Minibinder mutations against a nucleoside diphosphate kinase regulator

The binder covers a patch of strands and loops, along with a proline in a helix, on the nucleoside diphosphate kinase regulator from the PVC group. Aromatic and aliphatic side chains make up much of this surface, with charged residues among them. All structures and binding effects described here are calculated, and none is measured.

Target sequence: MKPRKLYVTQNDFERLQELLEGGGAVLNRDRKDLSALAEELKQATIVTPDSLPANVVTMNTRLRLMDLDTRQPFEMTVVFPQDADVDTGKVSIISPVGTAVLGYAEGDTIEWSVPAGTRRLQIEKILYQPEAAGDLHL

Starting design: SEDERMIEAMKAKQKEIIKLAKKGNKKAKKQVKKFRKLSKKVDKRMAEKGELSLELWILISELQFESEEILLAAQ

Co-folded model of the target and the binder:
Amino acid sequence: MKPRKLYVTQNDFERLQELLEGGGAVLNRDRKDLSALAEELKQATIVTPDSLPANVVTMNTRLRLMDLDTRQPFEMTVVFPQDADVDTGKVSIISPVGTAVLGYAEGDTIEWSVPAGTRRLQIEKILYQPEAAGDLHL
Amino acid sequence: SEDERMIEAMKAKQKEIIKLAKKGNKKAKKQVKKFRKLSKKVDKRMAEKGELSLELWILISELQFESEEILLAAQ
Repeated sequence: MKPRKLYVTQNDFERLQELLEGGGAVLNRDRKDLSALAEELKQATIVTPDSLPANVVTMNTRLRLMDLDTRQPFEMTVVFPQDADVDTGKVSIISPVGTAVLGYAEGDTIEWSVPAGTRRLQIEKILYQPEAAGDLHL
Repeated sequence: SEDERMIEAMKAKQKEIIKLAKKGNKKAKKQVKKFRKLSKKVDKRMAEKGELSLELWILISELQFESEEILLAAQ
């Protein structure tokens, strides 16, 4: 998987850095995707909310994924772990699918790999991005 | 198939969680209930369509992730 270029607000950078570098989840040797995200975060460009592209998946963004083979959709919101609730579509940033989508844009194709197999998913639509909506306290 | 591997991985993780729940771990007991609900959805989908949906792929993966956290915390 190609390294992603991350554009993050200062607030999200600080929260993600604390989570990824201070928590035990990144120390799990089976989660190479989290280690890669942590490295990409170190090289992130910190931007103001006004400068962040509206078509990019940020923290608390709601998006629709599309499975490119089956054309099946899935709607989710990428959240910090304490806010996770899969039954309402709130997916933790440190879960496999949450880690896979952060920082990608509408139209991007990602490879989502789990031990059982791989899915090719498209970021079909950003349904709500806090920065674009002016919801900067999230 | 990949669907069968997803289901087998789910069942394997469920067995690990059941062992922990039998030792009295409260988070594992709640997780057993989640596996039971998800297994019913999986069985229904497979009976009706013969394949997992993207939703079920994601729900299985997320439940396995939660379970790994519970198992690690109990070490």

The binder is a helical protein of 75 residues. Its third helix lies across the target's F74, W112 and P96, while its first helix meets the target around A116. A script chooses the mutations, and each candidate is made from the running best and compared with it. The starting design holds that place at the outset.

The first candidate pairs E2->L with R5->N and is predicted to be harmless, with no real gain either. In the binder's first helix, E2 rests against the target's G117, which leucine only grazes. Asparagine keeps R5's contact with the target's A116 but gives up the hydrogen bond to its backbone, and the salt bridge from binder D3 to target R119 also goes. These polar links appear to be dispensable.

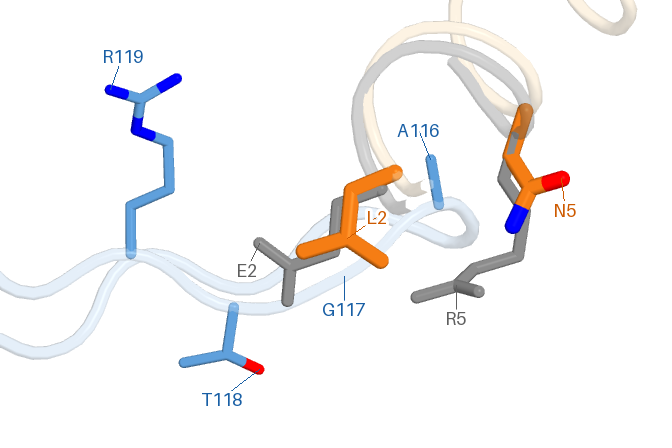
E2->L and R5->N near target A116, G117 and R119, with old side chains in gray, new ones in orange and target residues in blue. The close-ups each come from a single predicted structure, whose polar contacts are dashed; a bond that most other predictions lack is treated as absent in the text.

S61->E together with E66->I, both in the third helix, is predicted to be very harmful. The small S61 sits against the target's W112. Glutamate adds a hydrogen bond to that residue and reaches target P96, but the first helix loses links to target A116, G117 and R119. Position 66 is peripheral with either side chain. A long, charged group may fit poorly between tryptophan and proline, though the two mutations are not separated here.

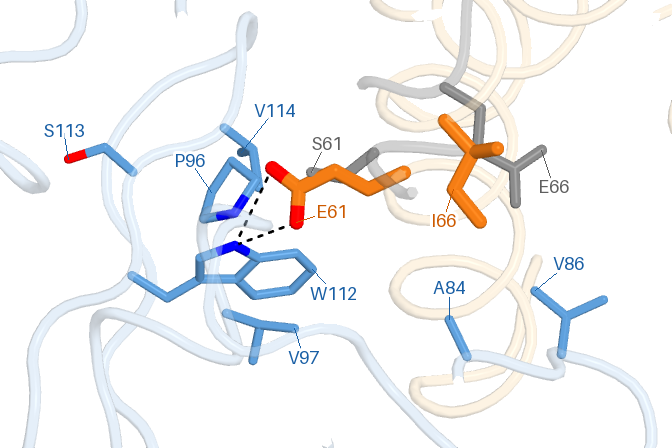
S61->E and E66->I with target A84, V86, P96 and W112.

The prediction for E55->W is harmful. In the third helix, glutamate and tryptophan both lie against the target's F74, so the large ring finds no new partner. A salt bridge appears between binder K37 and target D87, and the contacts leave the decline unexplained.

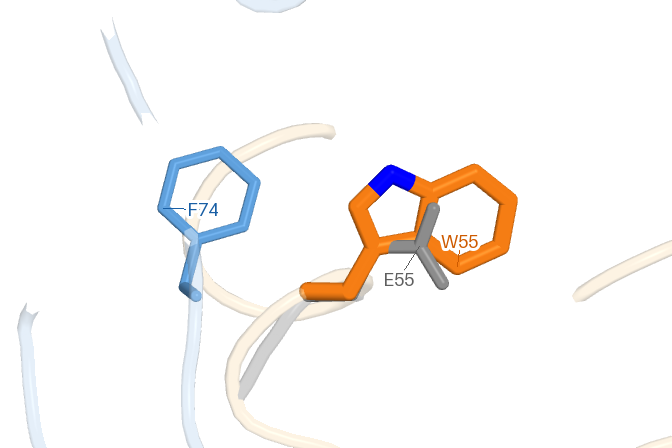
E55->W beside target F74.

Combining R5->H with F65->L is predicted to be strongly harmful. Histidine loses the hydrogen bond to the backbone of target A116 and hardly reaches that residue. In the third helix, F65 covers the target's I94, S95 and P96, whereas leucine keeps only I94 and S95. Since the first candidate tolerates losing the same hydrogen bond, the missing ring is the likelier cause, although this pair cannot prove it.

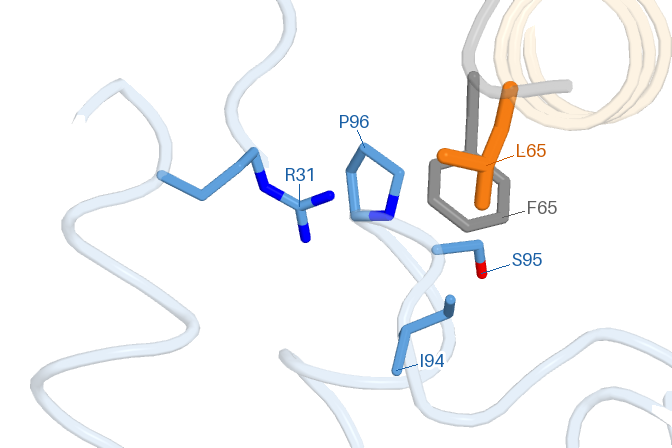
F65->L with target I94, S95 and P96.

A candidate carrying W57->F and I58->V is predicted to be harmful. The binder's W57 spans the target's W112, V114, G117 and R119, and the smaller phenylalanine lets go of V114 and G117. Valine at 58 keeps the isoleucine's contacts with target F74 and W112. Several first-helix contacts disappear as well. Both mutations remove nonpolar bulk from the middle of the interface, and either could contribute.

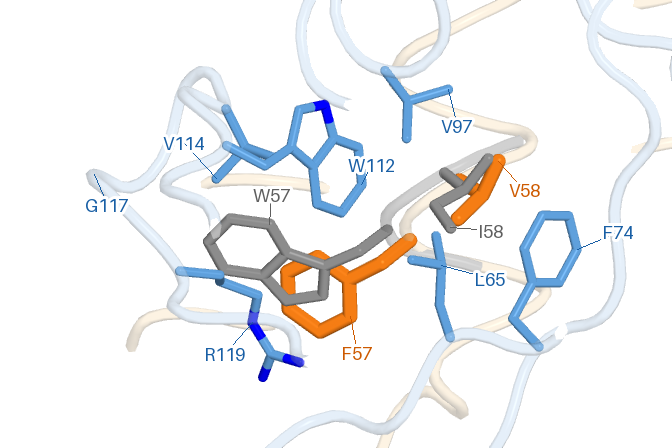
W57->F and I58->V with target F74, W112, V114, G117 and R119.

E55->D is predicted to be harmless, and the running best stays as it is. Aspartate is one carbon shorter than glutamate, but it has the same charge and still touches the target's F74. The exact reach of this acidic side chain seems to matter little.

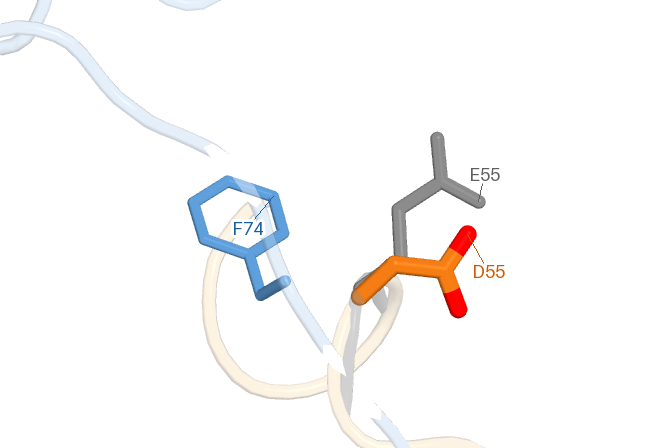
E55->D beside target F74.

On its own, I58->V is predicted to be neutral and is not carried forward at this point. Valine remains against the target's F74 and W112. Both side chains are branched and nonpolar, and the extra carbon of isoleucine apparently adds little.

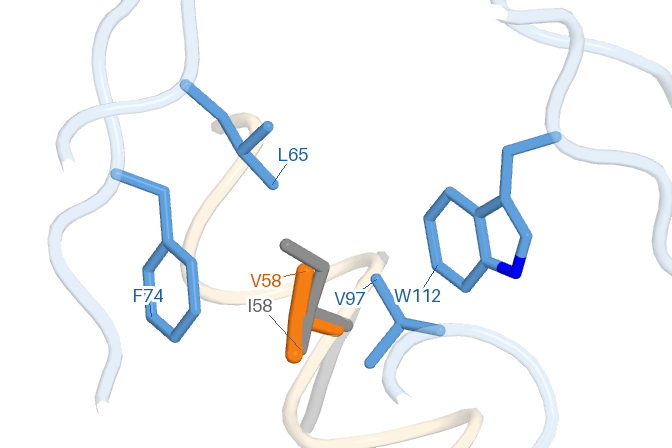
I58->V with target L65, F74, V97 and W112.

Taken alone, W57->F comes out as harmful in the prediction. Phenylalanine again holds the target's W112 and R119 while losing V114 and G117, and binder E2 and R5 lose their packing on the nearby target loop. This mutation is enough to account for the decline of the earlier pair with I58->V. Tryptophan's double ring probably supplies the breadth needed to cover both strand and loop.

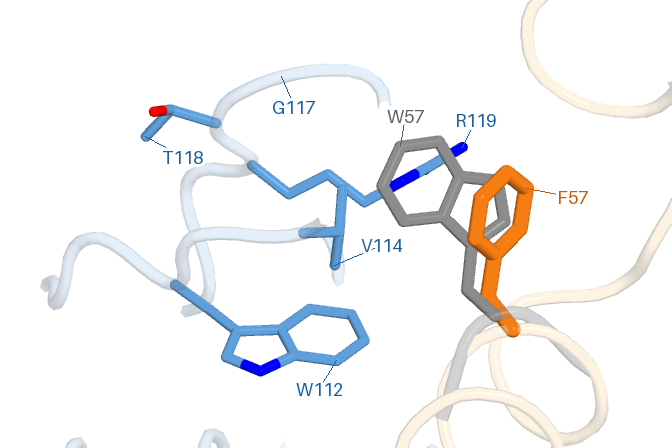
W57->F with target W112, V114, G117 and R119.

S61->D is predicted to be harmful. Where serine touches only the target's W112, aspartate hydrogen bonds to it and also meets P96 and V114. Binder E2 and W57, however, both lose target G117. As with glutamate, the added contacts bring no benefit, perhaps because a larger, charged group is costly to fit into this mostly nonpolar space.

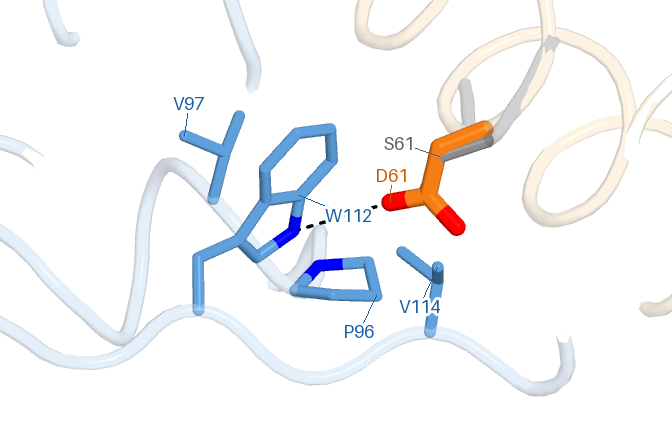
S61->D with target P96, W112 and V114.

For L54->F, the predicted effect is helpful. Near the start of the third helix, leucine touches the target's Q72, F74 and L121 and makes a backbone hydrogen bond to Q72. Phenylalanine keeps all of this and extends to target L65, D67, P73 and W112, apparently filling a hydrophobic recess more completely. Binder E69 also gains a salt bridge with target R29. This candidate becomes the running best.

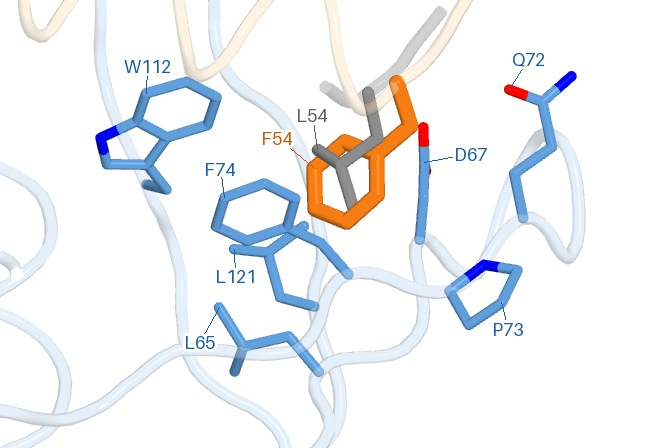
L54->F with target L65, D67, Q72, P73, F74, W112 and L121.

F65->V is predicted to be severely harmful. The short valine stays on the target's S95 and P96 but no longer reaches I94. Further along the same helix, binder I58 and E62 lose target V97, and binder S61 loses target W112. The phenyl ring may therefore help seat this whole stretch of helix.

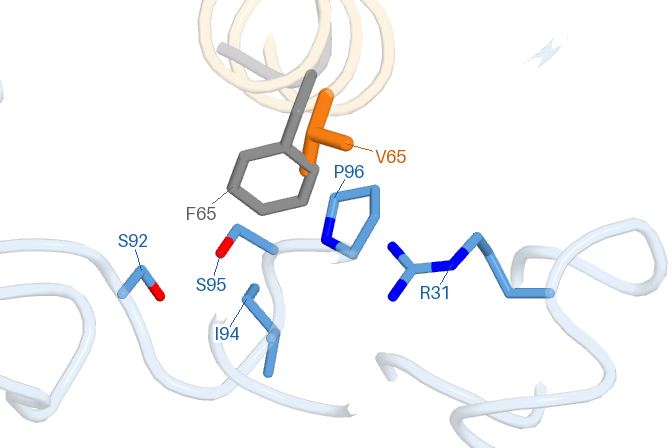
F65->V with target I94, S95 and P96.

Another substitution there, F65->M, is also predicted to be very harmful. Methionine reaches the target's I94 and S95 but misses P96, and binder S61, E62 and E69 each lose a contact. Nonpolar character alone seems insufficient. None of leucine, valine or methionine covers target I94 and P96 together as the flat ring does.

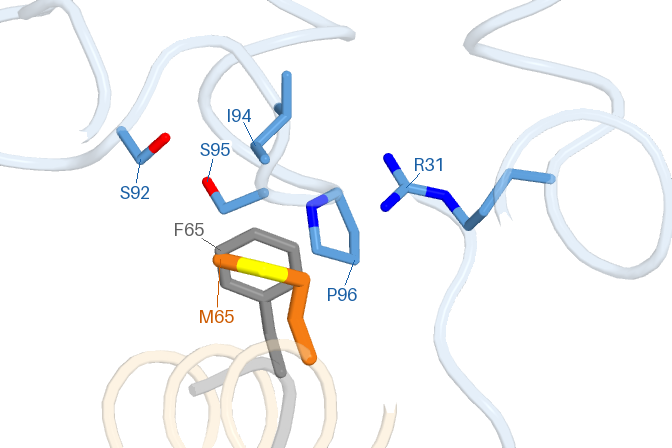
F65->M with target I94, S95 and P96.

Together, S53->W and E69->S are predicted to be highly harmful. Binder position 53, in the loop before the third helix, only brushes the target's Q72 with either side chain. Serine at 69 gives up the salt bridge to target R29 and has no stable partner. The lost charge pair could matter, as could a bulky ring in the loop, and their shares cannot be told apart.

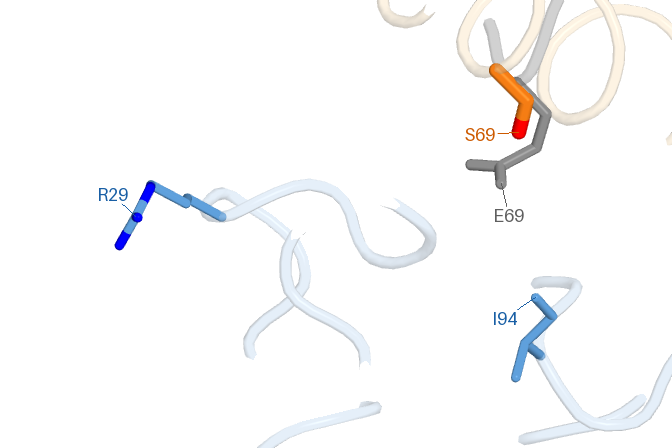
E69->S with target R29 and I94.

Q64->V is predicted to be helpful and joins F54 in the running best. Neither glutamine nor valine at this third-helix position makes a lasting contact with the target, so any effect is presumably indirect. Binder M6 gains target P115, and binder E2 forms a salt bridge with target R119 while nearing the like-charged target D69. Binder E62 loses target V97, and the bridge from binder E69 to target R29 disappears, which suggests that it is not essential. These mixed shifts do not clearly explain the gain.

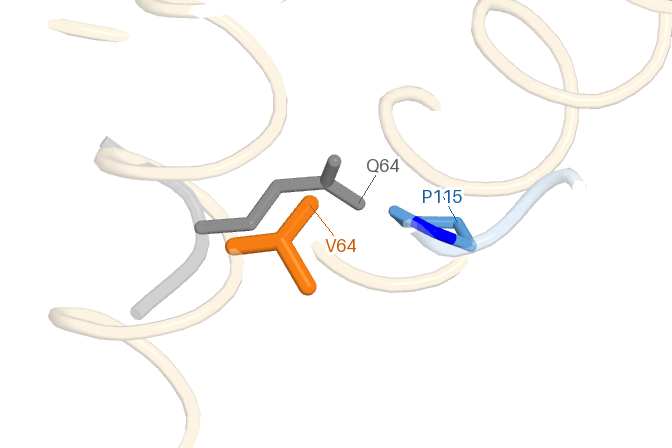
Q64->V with target P115.

The calculation marks F54->T as harmful. Threonine keeps the backbone hydrogen bond to the target's Q72 and adds hydrogen bonds to target D67 and T70. It no longer packs against target L65, P73, F74, W112 or L121, among others. Polar bonds at the rim apparently cannot make up for leaving the recess empty.

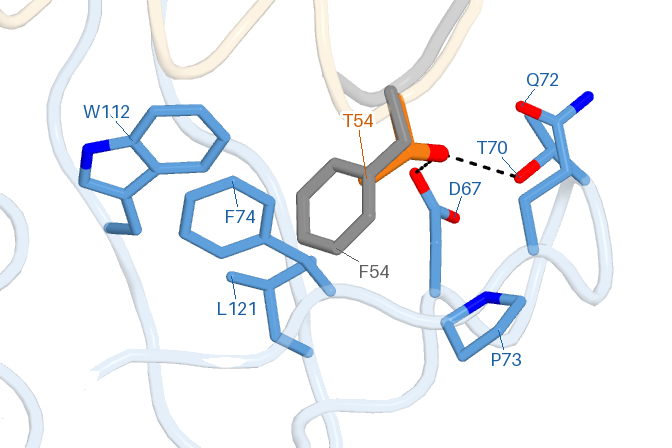
F54->T with target D67, T70, Q72, F74, W112 and L121.

Pairing I58->V with E62->I is predicted to be helpful, and both mutations enter the running best. Valine at 58 keeps the target's F74 and W112 but loses V97. At 62, glutamate touches target V86 and hydrogen bonds to S95, while isoleucine trades that bond for nonpolar contact with both V86 and V91. Binder F65 gains target S92, and the salt bridge from binder E69 to target R29 returns. Because I58->V alone is neutral on the starting design, E62->I is the probable source of the gain, plausibly by removing a charge from beside the target's valines.

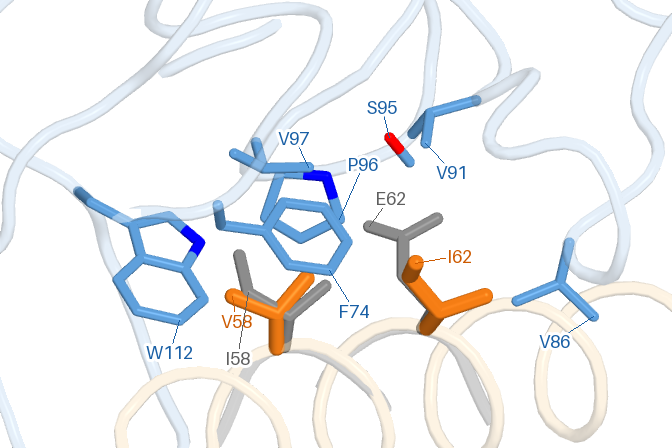
E62->I and I58->V with target F74, V86, V91, S95 and W112.

L59->V with S61->V is predicted to be harmful. Valine at 59 settles against the target's V86, which leucine only skims. Valine at 61 adds target P96 and V114 to the serine's contact with W112, while binder E2 loses target A116 and binder M6 loses target V114. Neither mutation is isolated, but every larger residue tried at 61, charged or not, accompanies a decline. Limited room is a reasonable explanation.

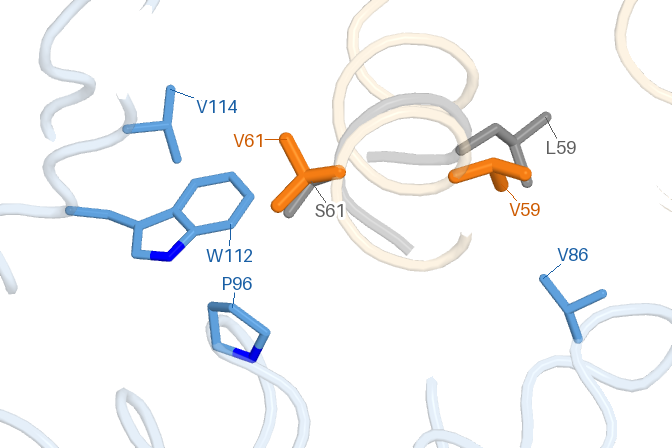
S61->V and L59->V with target V86, P96, W112 and V114.

In the first helix, R5->Y plus M6->F is predicted to be very harmful. Tyrosine adds the target's P115 to the arginine's contact with A116. Phenylalanine keeps target V114 and P115 but loses the methionine's contact with A116. Binder W57 also loses target A116, and binder F65 loses target S92. Two rigid rings may crowd this loop and disturb the third helix, though the effect cannot be assigned to either one.

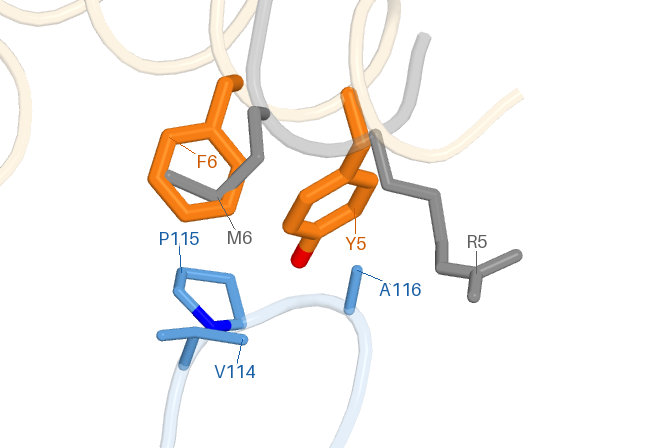
M6->F and R5->Y with target V114, P115 and A116.

The best design overall carries L54->F, I58->V, E62->I and Q64->V. It is predicted to be far better than the starting design, and its interface is modelled with confidence.

Final design: SEDERMIEAMKAKQKEIIKLAKKGNKKAKKQVKKFRKLSKKVDKRMAEKGELSFELWVLISILVFESEEILLAAQ

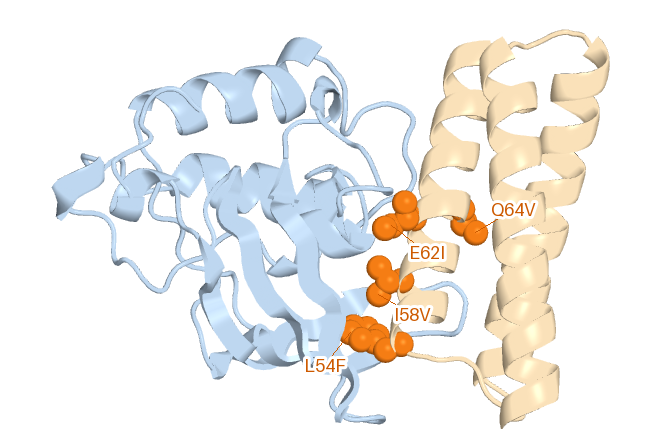
The whole final complex, with the target in pale blue, the binder in pale orange and side chains that differ from the start as orange spheres.

For this target, the predictions favor a largely nonpolar third helix with aromatic residues at binder positions 54, 57 and 65. Phenylalanine at 54 fills the recess by the target's L65, F74, W112 and L121. Tryptophan at 57 spans target W112, V114 and R119, and phenylalanine at 65 covers target I94 through P96. Between these rings, the preferred binder residues are valine or isoleucine at 58, a small serine at 61 and, probably, isoleucine at 62 against target V86 and V91. Valine is favored at binder position 64 despite making no steady contact, and either acidic residue serves at 55.

The predictions argue against shrinking any of those aromatic residues, enlarging binder position 61, placing tryptophan at 55, or putting rings at both 5 and 6. The pairing of tryptophan at 53 with serine at 69 is also disfavored. Added hydrogen bonds do not rescue the substitutions tried at 54 and 61, so a close nonpolar fit appears to be the better guide on this surface.